# Substitutions in a minibinder against an ArsR-type helix-turn-helix protein

The target is a bacterial protein containing an ArsR-type helix-turn-helix domain, a fold common among DNA-binding regulators. The binding site is largely helical and combines the target's N-terminal region with a stretch further along the chain. The binder is a helical miniprotein of 93 residues.

Target sequence: MIDKLFGSKNAGHILLYLYHYGEAHPRGIAKGLGISLSSVQNQLGRFEDTGVVVSKLIGNVRIYFFNGKFPITKHLLEILKIIHSSMSNEDKEELFRERLRPRRPGKPVIGRGQDD

Starting binder sequence: DLSKLSREKLVKILQIIIKAVEELPSGDEEAREEFIEALKDLQEAIKNGDDEKDILEAIQEVVKKAQKFMKDNPNAEEVGMLLAVFLEMLASQ

The two are predicted to dock like this:
Amino acid sequence: MIDKLFGSKNAGHILLYLYHYGEAHPRGIAKGLGISLSSVQNQLGRFEDTGVVVSKLIGNVRIYFFNGKFPITKHLLEILKIIHSSMSNEDKEELFRERLRPRRPGKPVIGRGQDD
Amino acid sequence: DLSKLSREKLVKILQIIIKAVEELPSGDEEAREEFIEALKDLQEAIKNGDDEKDILEAIQEVVKKAQKFMKDNPNAEEVGMLLAVFLEMLASQ
């Protein structure tokens, strides 16, 4: 049913992962959601083709995030907000436990605000 | 895990999707009206607590009308994305 509309059952989970972290690279999404890297890359490409998601290179890593300038993206973000706010802490920890990069030991909590 | 959404929140999500469909340009107003009608029927079935069989039938009608609407409207892919998120969430419940 979902695959008839968009071609993948993982579209919602990838979008929710992006919403939770604000931005993500494909390997982080694949590891965090437990799905193949090729499936994530294919789905991110489809999101990018619609204009809902965009990417940029930061160093040698491609980072994906929502395109806030696109009108339909606002409706999508409203939906993702409702879903995300309804998730328990246990659900969030299970789904989103993978971070984009490790915390630096010995630094203040906000000491490396340049994780981008 | 999307299983914790209340009926009230599901109704609200469907209202957002209905608004998004209304805002799209469309050359086929009959297809748009049928799609909105199907979305409203599903919204009402959820709101009233209809049984699983009736909700599944309403979902099938939404998908059918969505495919018709999107076939002839190149700007409709993003609404398909909204609907896919919603349906993926429902399948988790």
């Amino acid at each position: 049913m979902i695959d008839k509309l968009f071609g993948s059952k993982n579209a919602g989970h990838i979008l929710l992962y992006l919403y939770h972290y604000g931005e993500a690279h494909p390997r982080g999404i694949a590891k965090g959601l437990g799905i193949s890297l090729s499936s994530v890359q294919n789905q991110l490409g489809r999101f990018e083709d619609t204009g809902v998601v965009v990417s940029k290179l930061i160093g040698n890593v491609r980072i994906y995030f929502f395109n806030g300038k696109f009108p339909i993206t606002k409706h999508l973000l409203e939906i993702l907000k409702i879903i995300h706010s309804s998730m328990s802490n246990e659900d969030k920890e299970e789904l989103f436990r993978e971070r984009l990069r490790p915390r630096r030991p010995g630094k203040p909590v906000i000491g490396r605000g340049q994780d981008d | 895990d999307l299983s914790k959404l209340s009926r009230e929140k599901l109704v609200k999500i469907l209202q957002i999707i209905i608004k998004a469909v209304e805002e799209l340009p469309s050359g086929d107003e009959e297809a748009r009206e049928e799609f909105i009608e199907a979305l409203k029927d599903l919204q009402e079935a959820i709101k009233n607590g209809d049984d699983e069989k009736d909700i599944l039938e309403a979902i099938q009608e939404v998908v059918k009308k969505a495919q018709k609407f999107m076939k002839d409207n190149p700007n409709a892919e993003e609404v398909g994305m909204l609907l896919a998120v919603f349906l993926e969430m429902l399948a988790s419940q």

In the starting design, binder helix 1 lies along the target's H75 to S86 segment. Binder helix 4 spans target residues from I2 and F6 to F47 and I72, and helix 3 meets the target's N-terminus.

All structures and changes in binding here are predictions, not measurements. Each mutant is built on and compared with the reference, the best design up to that point. Substitutions are always in the binder.

## 1. K19->R

Consequence of K19->R: binding is predicted to be preserved. In helix 1, K19 rests against target H75, whereas arginine keeps the positive charge but finds no stable partner. Elsewhere, binder E88 gains a hydrogen bond to the backbone of target A11. The lysine contact appears dispensable, and the starting design remains the reference.

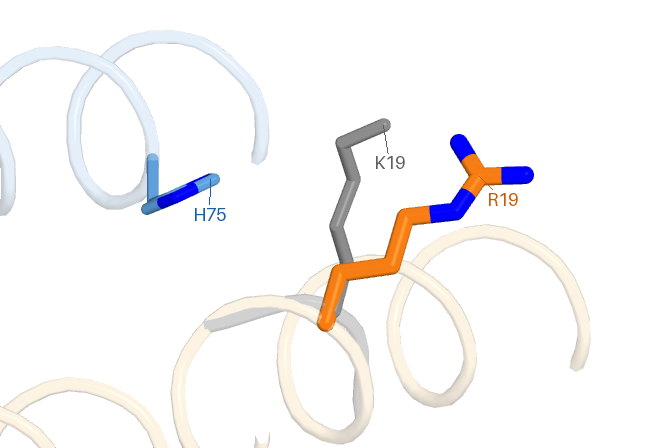
K19->R beside target H75, with the old side chain in gray, the new one in orange and target residues in blue. These views use one predicted model apiece and draw its polar contacts as dashes; the text goes by what most predictions agree on, which may be fewer bonds.

## 2. I13->L

Predicted effect on affinity, I13->L: detrimental. Both side chains pack from helix 1 against target I79 and I82. Binder L5 loses its contact with target I83, while binder E88 gains a hydrogen bond to the target's A11 backbone. Leucine is as hydrophobic as isoleucine but branches further from the backbone, so the cost may be one of shape. I13 stays.

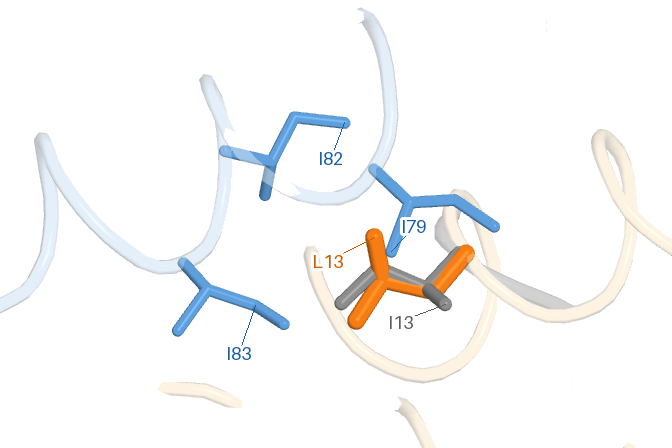
I13->L with target I79, I82 and I83.

## 3. I16->L

The I16->L change seems to hurt predicted binding badly. From helix 1, I16 touches target H75, E78 and I79, and leucine no longer reaches H75. Further away, binder V63 loses target L5, and binder E88 stops packing against target N10 and G12. Isoleucine's branch next to the backbone may be what fits against the histidine. The substitution is dropped.

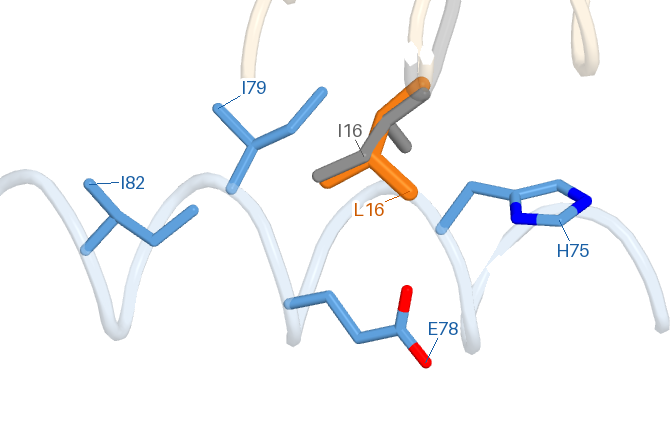
I16->L with target H75, E78, I79 and I82.

## 4. A84->Q

Provided A84->Q is present, the binder's hold on the target is predicted to tighten. The alanine in helix 4 only grazes target I2 and F6. Glutamine packs against target F6 and A11 and hydrogen-bonds to target R46 and the backbone of S8. Its length and amide tip probably suit a spot that mixes hydrophobic surface with polar groups.

Binder L83 also gains contact with target F6, and binder S3 bonds to the target's S86 backbone, although binder E88 gives up packing on target N10 and G12 and its hydrogen bond to H13. This mutant becomes the reference.

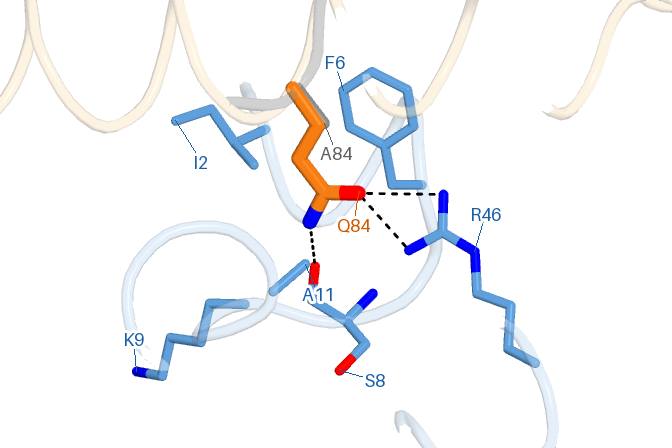
A84->Q with target I2, F6, S8, K9, A11 and R46.

## 5. V63->A

Consequence of V63->A: weakened binding in the model. Valine in helix 3 packs against target M1 and L5, while the shorter alanine keeps no lasting contact. A salt bridge between binder E77 and target R46 also disappears. Removing the methyl groups probably leaves the target's hydrophobic N-terminus less well covered, and V63 is kept.

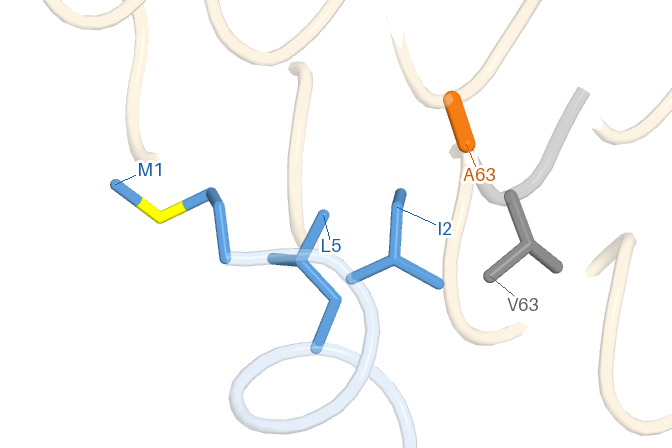
V63->A with target M1, I2 and L5.

## 6. I16->L

Expected effect on affinity, I16->L on the Q84 reference: strongly detrimental. Leucine again keeps target E78 and I79 but loses H75. This time the hydrogen bonds from binder S3 to the target's S86 backbone and from binder Q84 to target R46 also go. The distant losses differ from those in mutant 3, which points to the shared local misfit as the likelier cause. The reference is unchanged.

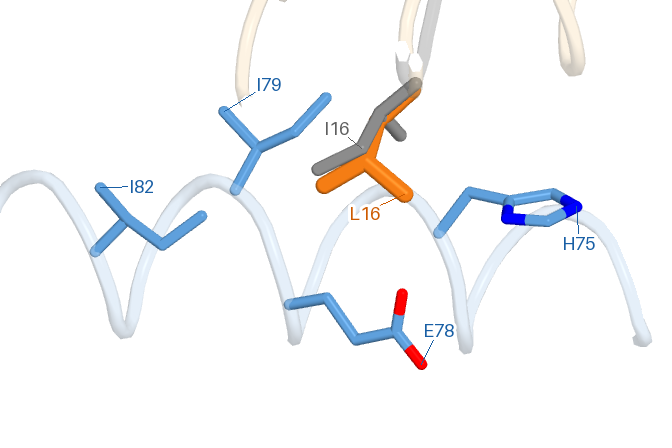
I16->L with target H75, E78, I79 and I82.

## 7. A20->Y

The A20->Y change seems to hurt binding, as modelled. Alanine in helix 1 sits against target H75, and tyrosine extends the contact to I72. However, binder E23 loses its hydrogen bond to H75, binder S3 its bond to the target's S86 backbone, and binder E78 its packing on target F70. The large ring may crowd this part of the interface despite touching more of it. A20 stays.

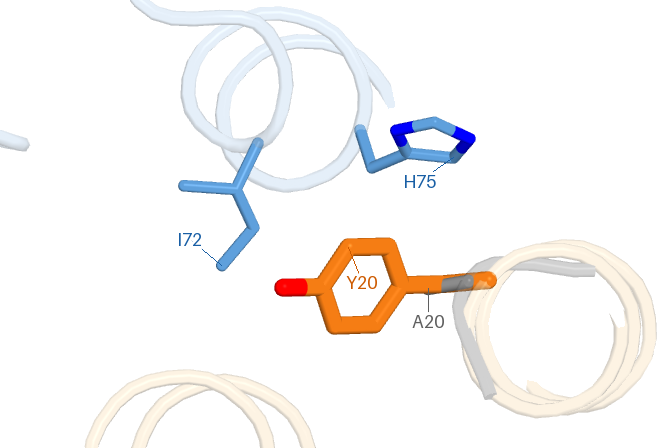
A20->Y with target I72 and H75.

## 8. I16->V

Provided I16->V is present, the binder's hold is expected to loosen. Valine keeps isoleucine's branching and still touches target H75, E78 and I79. Binder K12 loses target I82, and the bond from binder S3 to the target's S86 backbone is absent. The penalty is smaller than leucine's, consistent with branch position mattering, but the local contacts do not explain the drop. Valine is not adopted.

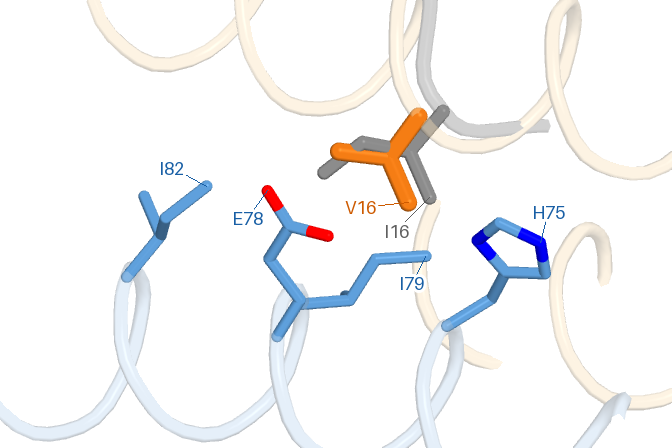
I16->V with target H75, E78, I79 and I82.

## 9. A66->Y

Consequence of A66->Y: binding is predicted to strengthen. The alanine in helix 3 has no consistent contact with the target, but tyrosine reaches target L5 and F6, with no other contacts changing. An aromatic ring is well suited to covering a leucine and a phenylalanine, and it probably fills space that alanine leaves empty. The mutant, carrying Q84 and Y66, becomes the reference.

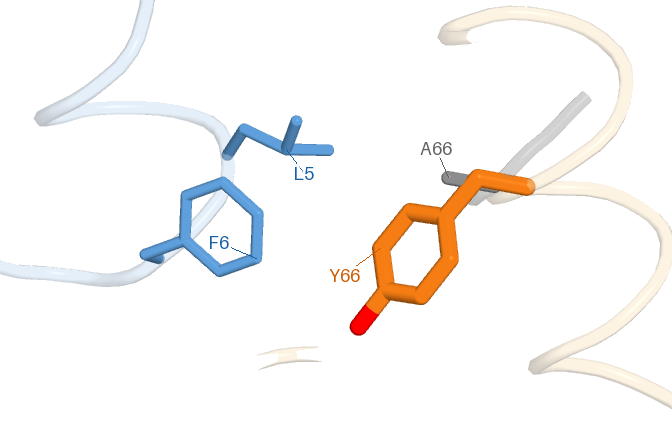
A66->Y with target L5 and F6.

## 10. L83->H

Computed effect on affinity, L83->H: detrimental. Leucine in helix 4 packs against target F6, which histidine only brushes. Binder Y66 also loses F6, binder Q67 loses target L5, and binder Q84 loses its bond to the target's S8 backbone. New contacts from binder L56, L87 and A91, to target M1, F6 and I2 respectively, do not compensate. A polar ring likely disrupts this hydrophobic cluster, and L83 is retained.

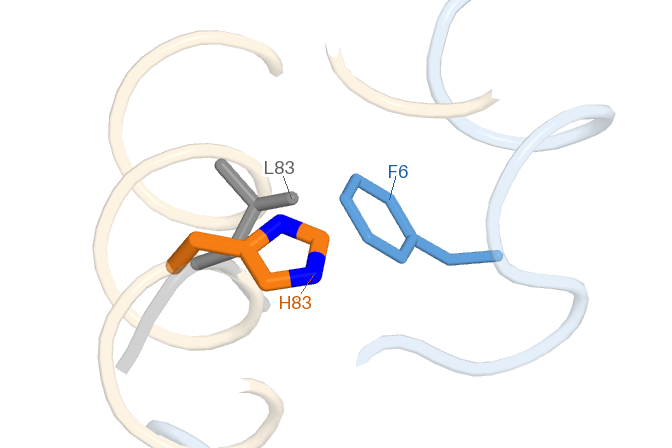
L83->H with target F6.

## 11. E78->L

The E78->L change seems to do little to predicted binding. Glutamate in helix 4 packs against target T50 and I72. Leucine keeps both and adds F70, while binder S3 loses its bond to the target's S86 backbone. This position appears to need a side chain to pack with more than it needs a charge, though extra hydrophobicity brings no clear gain. The reference keeps its glutamate.

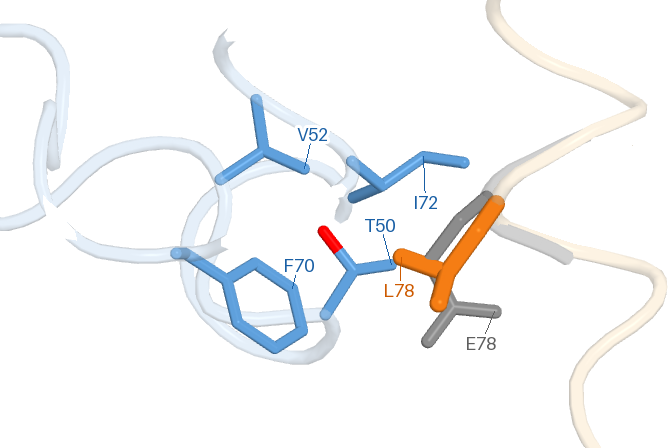
E78->L with target T50, V52, F70 and I72.

## 12. I16->V

Provided I16->V is present, now alongside Y66, the binder's grip is predicted to hold. Valine again preserves the contacts with target H75, E78 and I79. This time the losses of mutant 8 do not recur, and binder I17 gains contact with target I79, perhaps making up for the missing carbon. Tolerance of valine thus seems to depend on the surrounding design. With no clear gain, I16 stays.

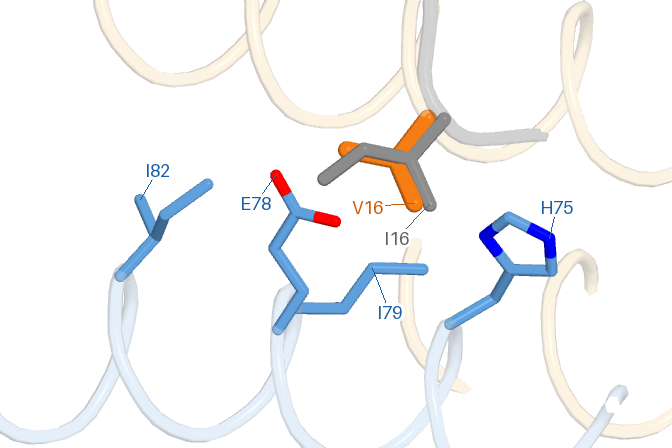
I16->V with target H75, E78, I79 and I82.

## 13. A20->P

Consequence of A20->P: binding is expected to be preserved. Proline keeps alanine's contact with target H75 and adds I72, and binder I17 gains target I79. Binder K19 loses its packing on H75, and binder E23 its hydrogen bond to it. Since that bond is lost with both proline and tyrosine, tyrosine's penalty more plausibly reflects its bulk. Proline, which can strain a helix, is not carried forward.

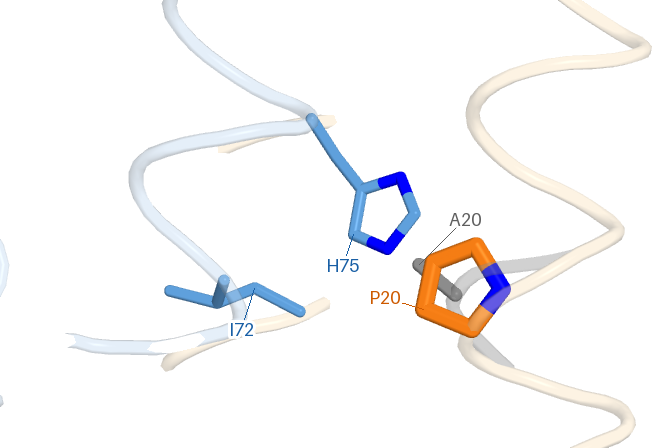
A20->P with target I72 and H75.

## 14. K12->R

Effect on affinity, K12->R: none expected. Lysine and arginine both pack from helix 1 against target I82, and other contacts are unchanged. Each has a hydrocarbon stem that can lie on an isoleucine while the charged tip stays in water, which probably makes them interchangeable here. K12 remains.

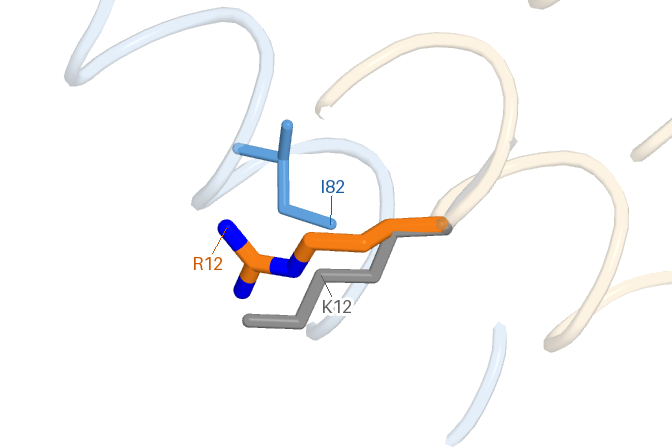
K12->R with target I82.

## 15. I13->S

The I13->S change seems to hurt modelled binding. Serine keeps target I79 but loses I82. Binder I17 picks up I79, but the binder's N-terminal loop loosens: its L2 leaves target H13, and its S3 loses target M87 and the bond to the S86 backbone. A small polar side chain is probably poor cover for this hydrophobic ridge, and the substitution is dropped.

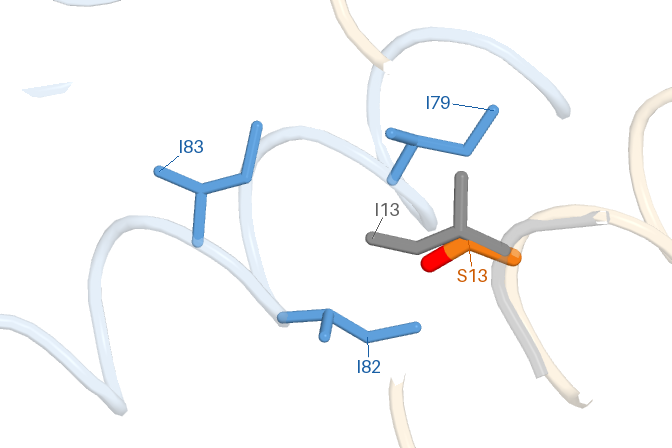
I13->S with target I79, I82 and I83.

## 16. L2->M

Provided L2->M is present, the binder's hold is predicted to stay much the same. Leucine in the N-terminal loop touches target H13, and the longer methionine also reaches target G12 and L16. The added contacts bring no clear benefit, perhaps because a flexible chain end gains little from them. The reference is unchanged.

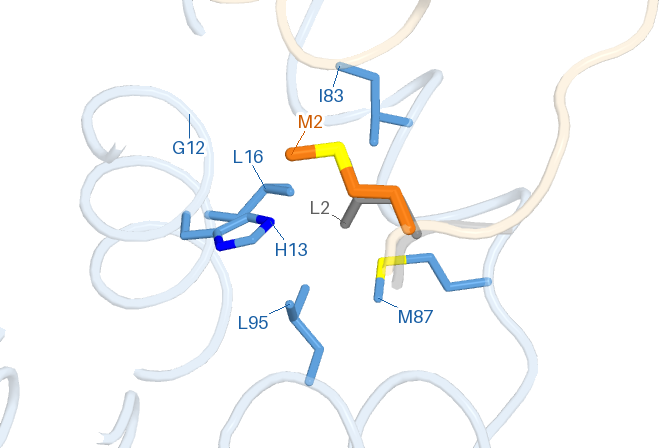
L2->M with target G12, H13, L16, I83, M87 and L95.

## 17. I13->M

Consequence of I13->M: preserved binding, by prediction. Methionine keeps target I79 and I82 and extends to I83. Binder I17 gains target I79, while binder S3 loses target M87. A flexible, unbranched hydrophobic chain may adapt to this ridge where leucine's fork fits poorly and serine is too small. It offers no clear advantage, so I13 stays.

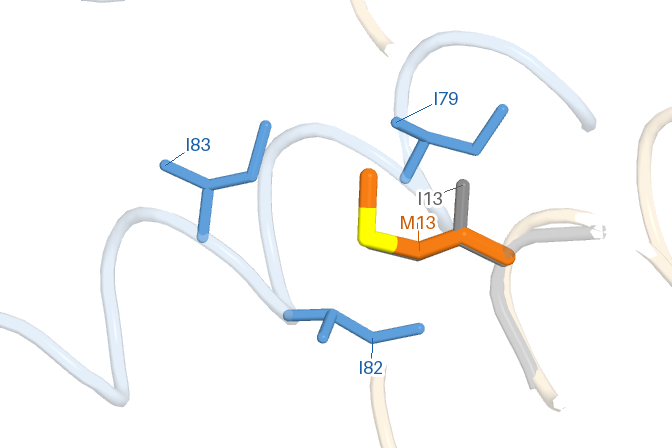
I13->M with target I79, I82 and I83.

## The final design and what the target wants

The best design is mutant 9, carrying A66->Y + A84->Q. It is predicted to bind better than the starting design, and its interface is modelled with confidence.

Final binder sequence: DLSKLSREKLVKILQIIIKAVEELPSGDEEAREEFIEALKDLQEAIKNGDDEKDILEAIQEVVKKYQKFMKDNPNAEEVGMLLQVFLEMLASQ

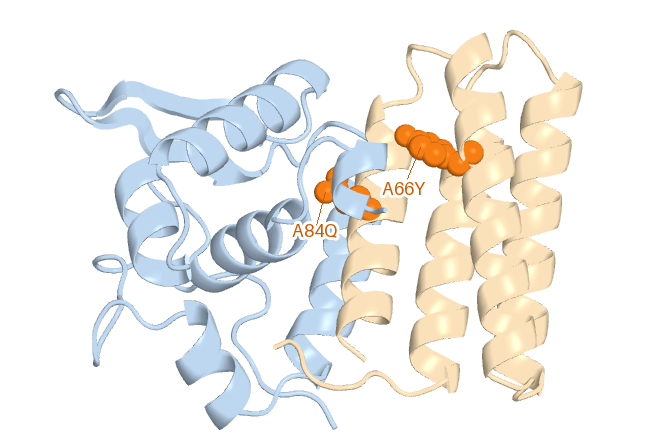
The final complex, with the target in pale blue, the binder in pale orange and the substituted side chains as orange spheres.

The predictions favor close coverage of the target's N-terminal patch around L5 and F6. On the binder, that means valine rather than alanine at 63, an aromatic tyrosine at 66 and leucine rather than histidine at 83. At 84 they favor glutamine, which packs on target F6 while hydrogen-bonding to R46 and the S8 backbone.

Along the target's H75 to I83 helix, shape appears to matter as much as hydrophobicity. Binder position 16 does best with isoleucine, tolerates valine in only one background and fares much worse with leucine. Position 13 accepts isoleucine or methionine but not leucine or serine, and position 20 favors a compact residue over tyrosine. Binder M81 and L82 also pack broadly, around target F47 and L76 respectively, but are untested.

Binder positions 2, 12, 19 and 78 accept the substitutions tried without predicted gain. Overall, the predictions favor extending alanines that fall short of the target's F6 patch, and disfavor shrinking, reshaping or adding polarity to hydrophobic side chains that already fit.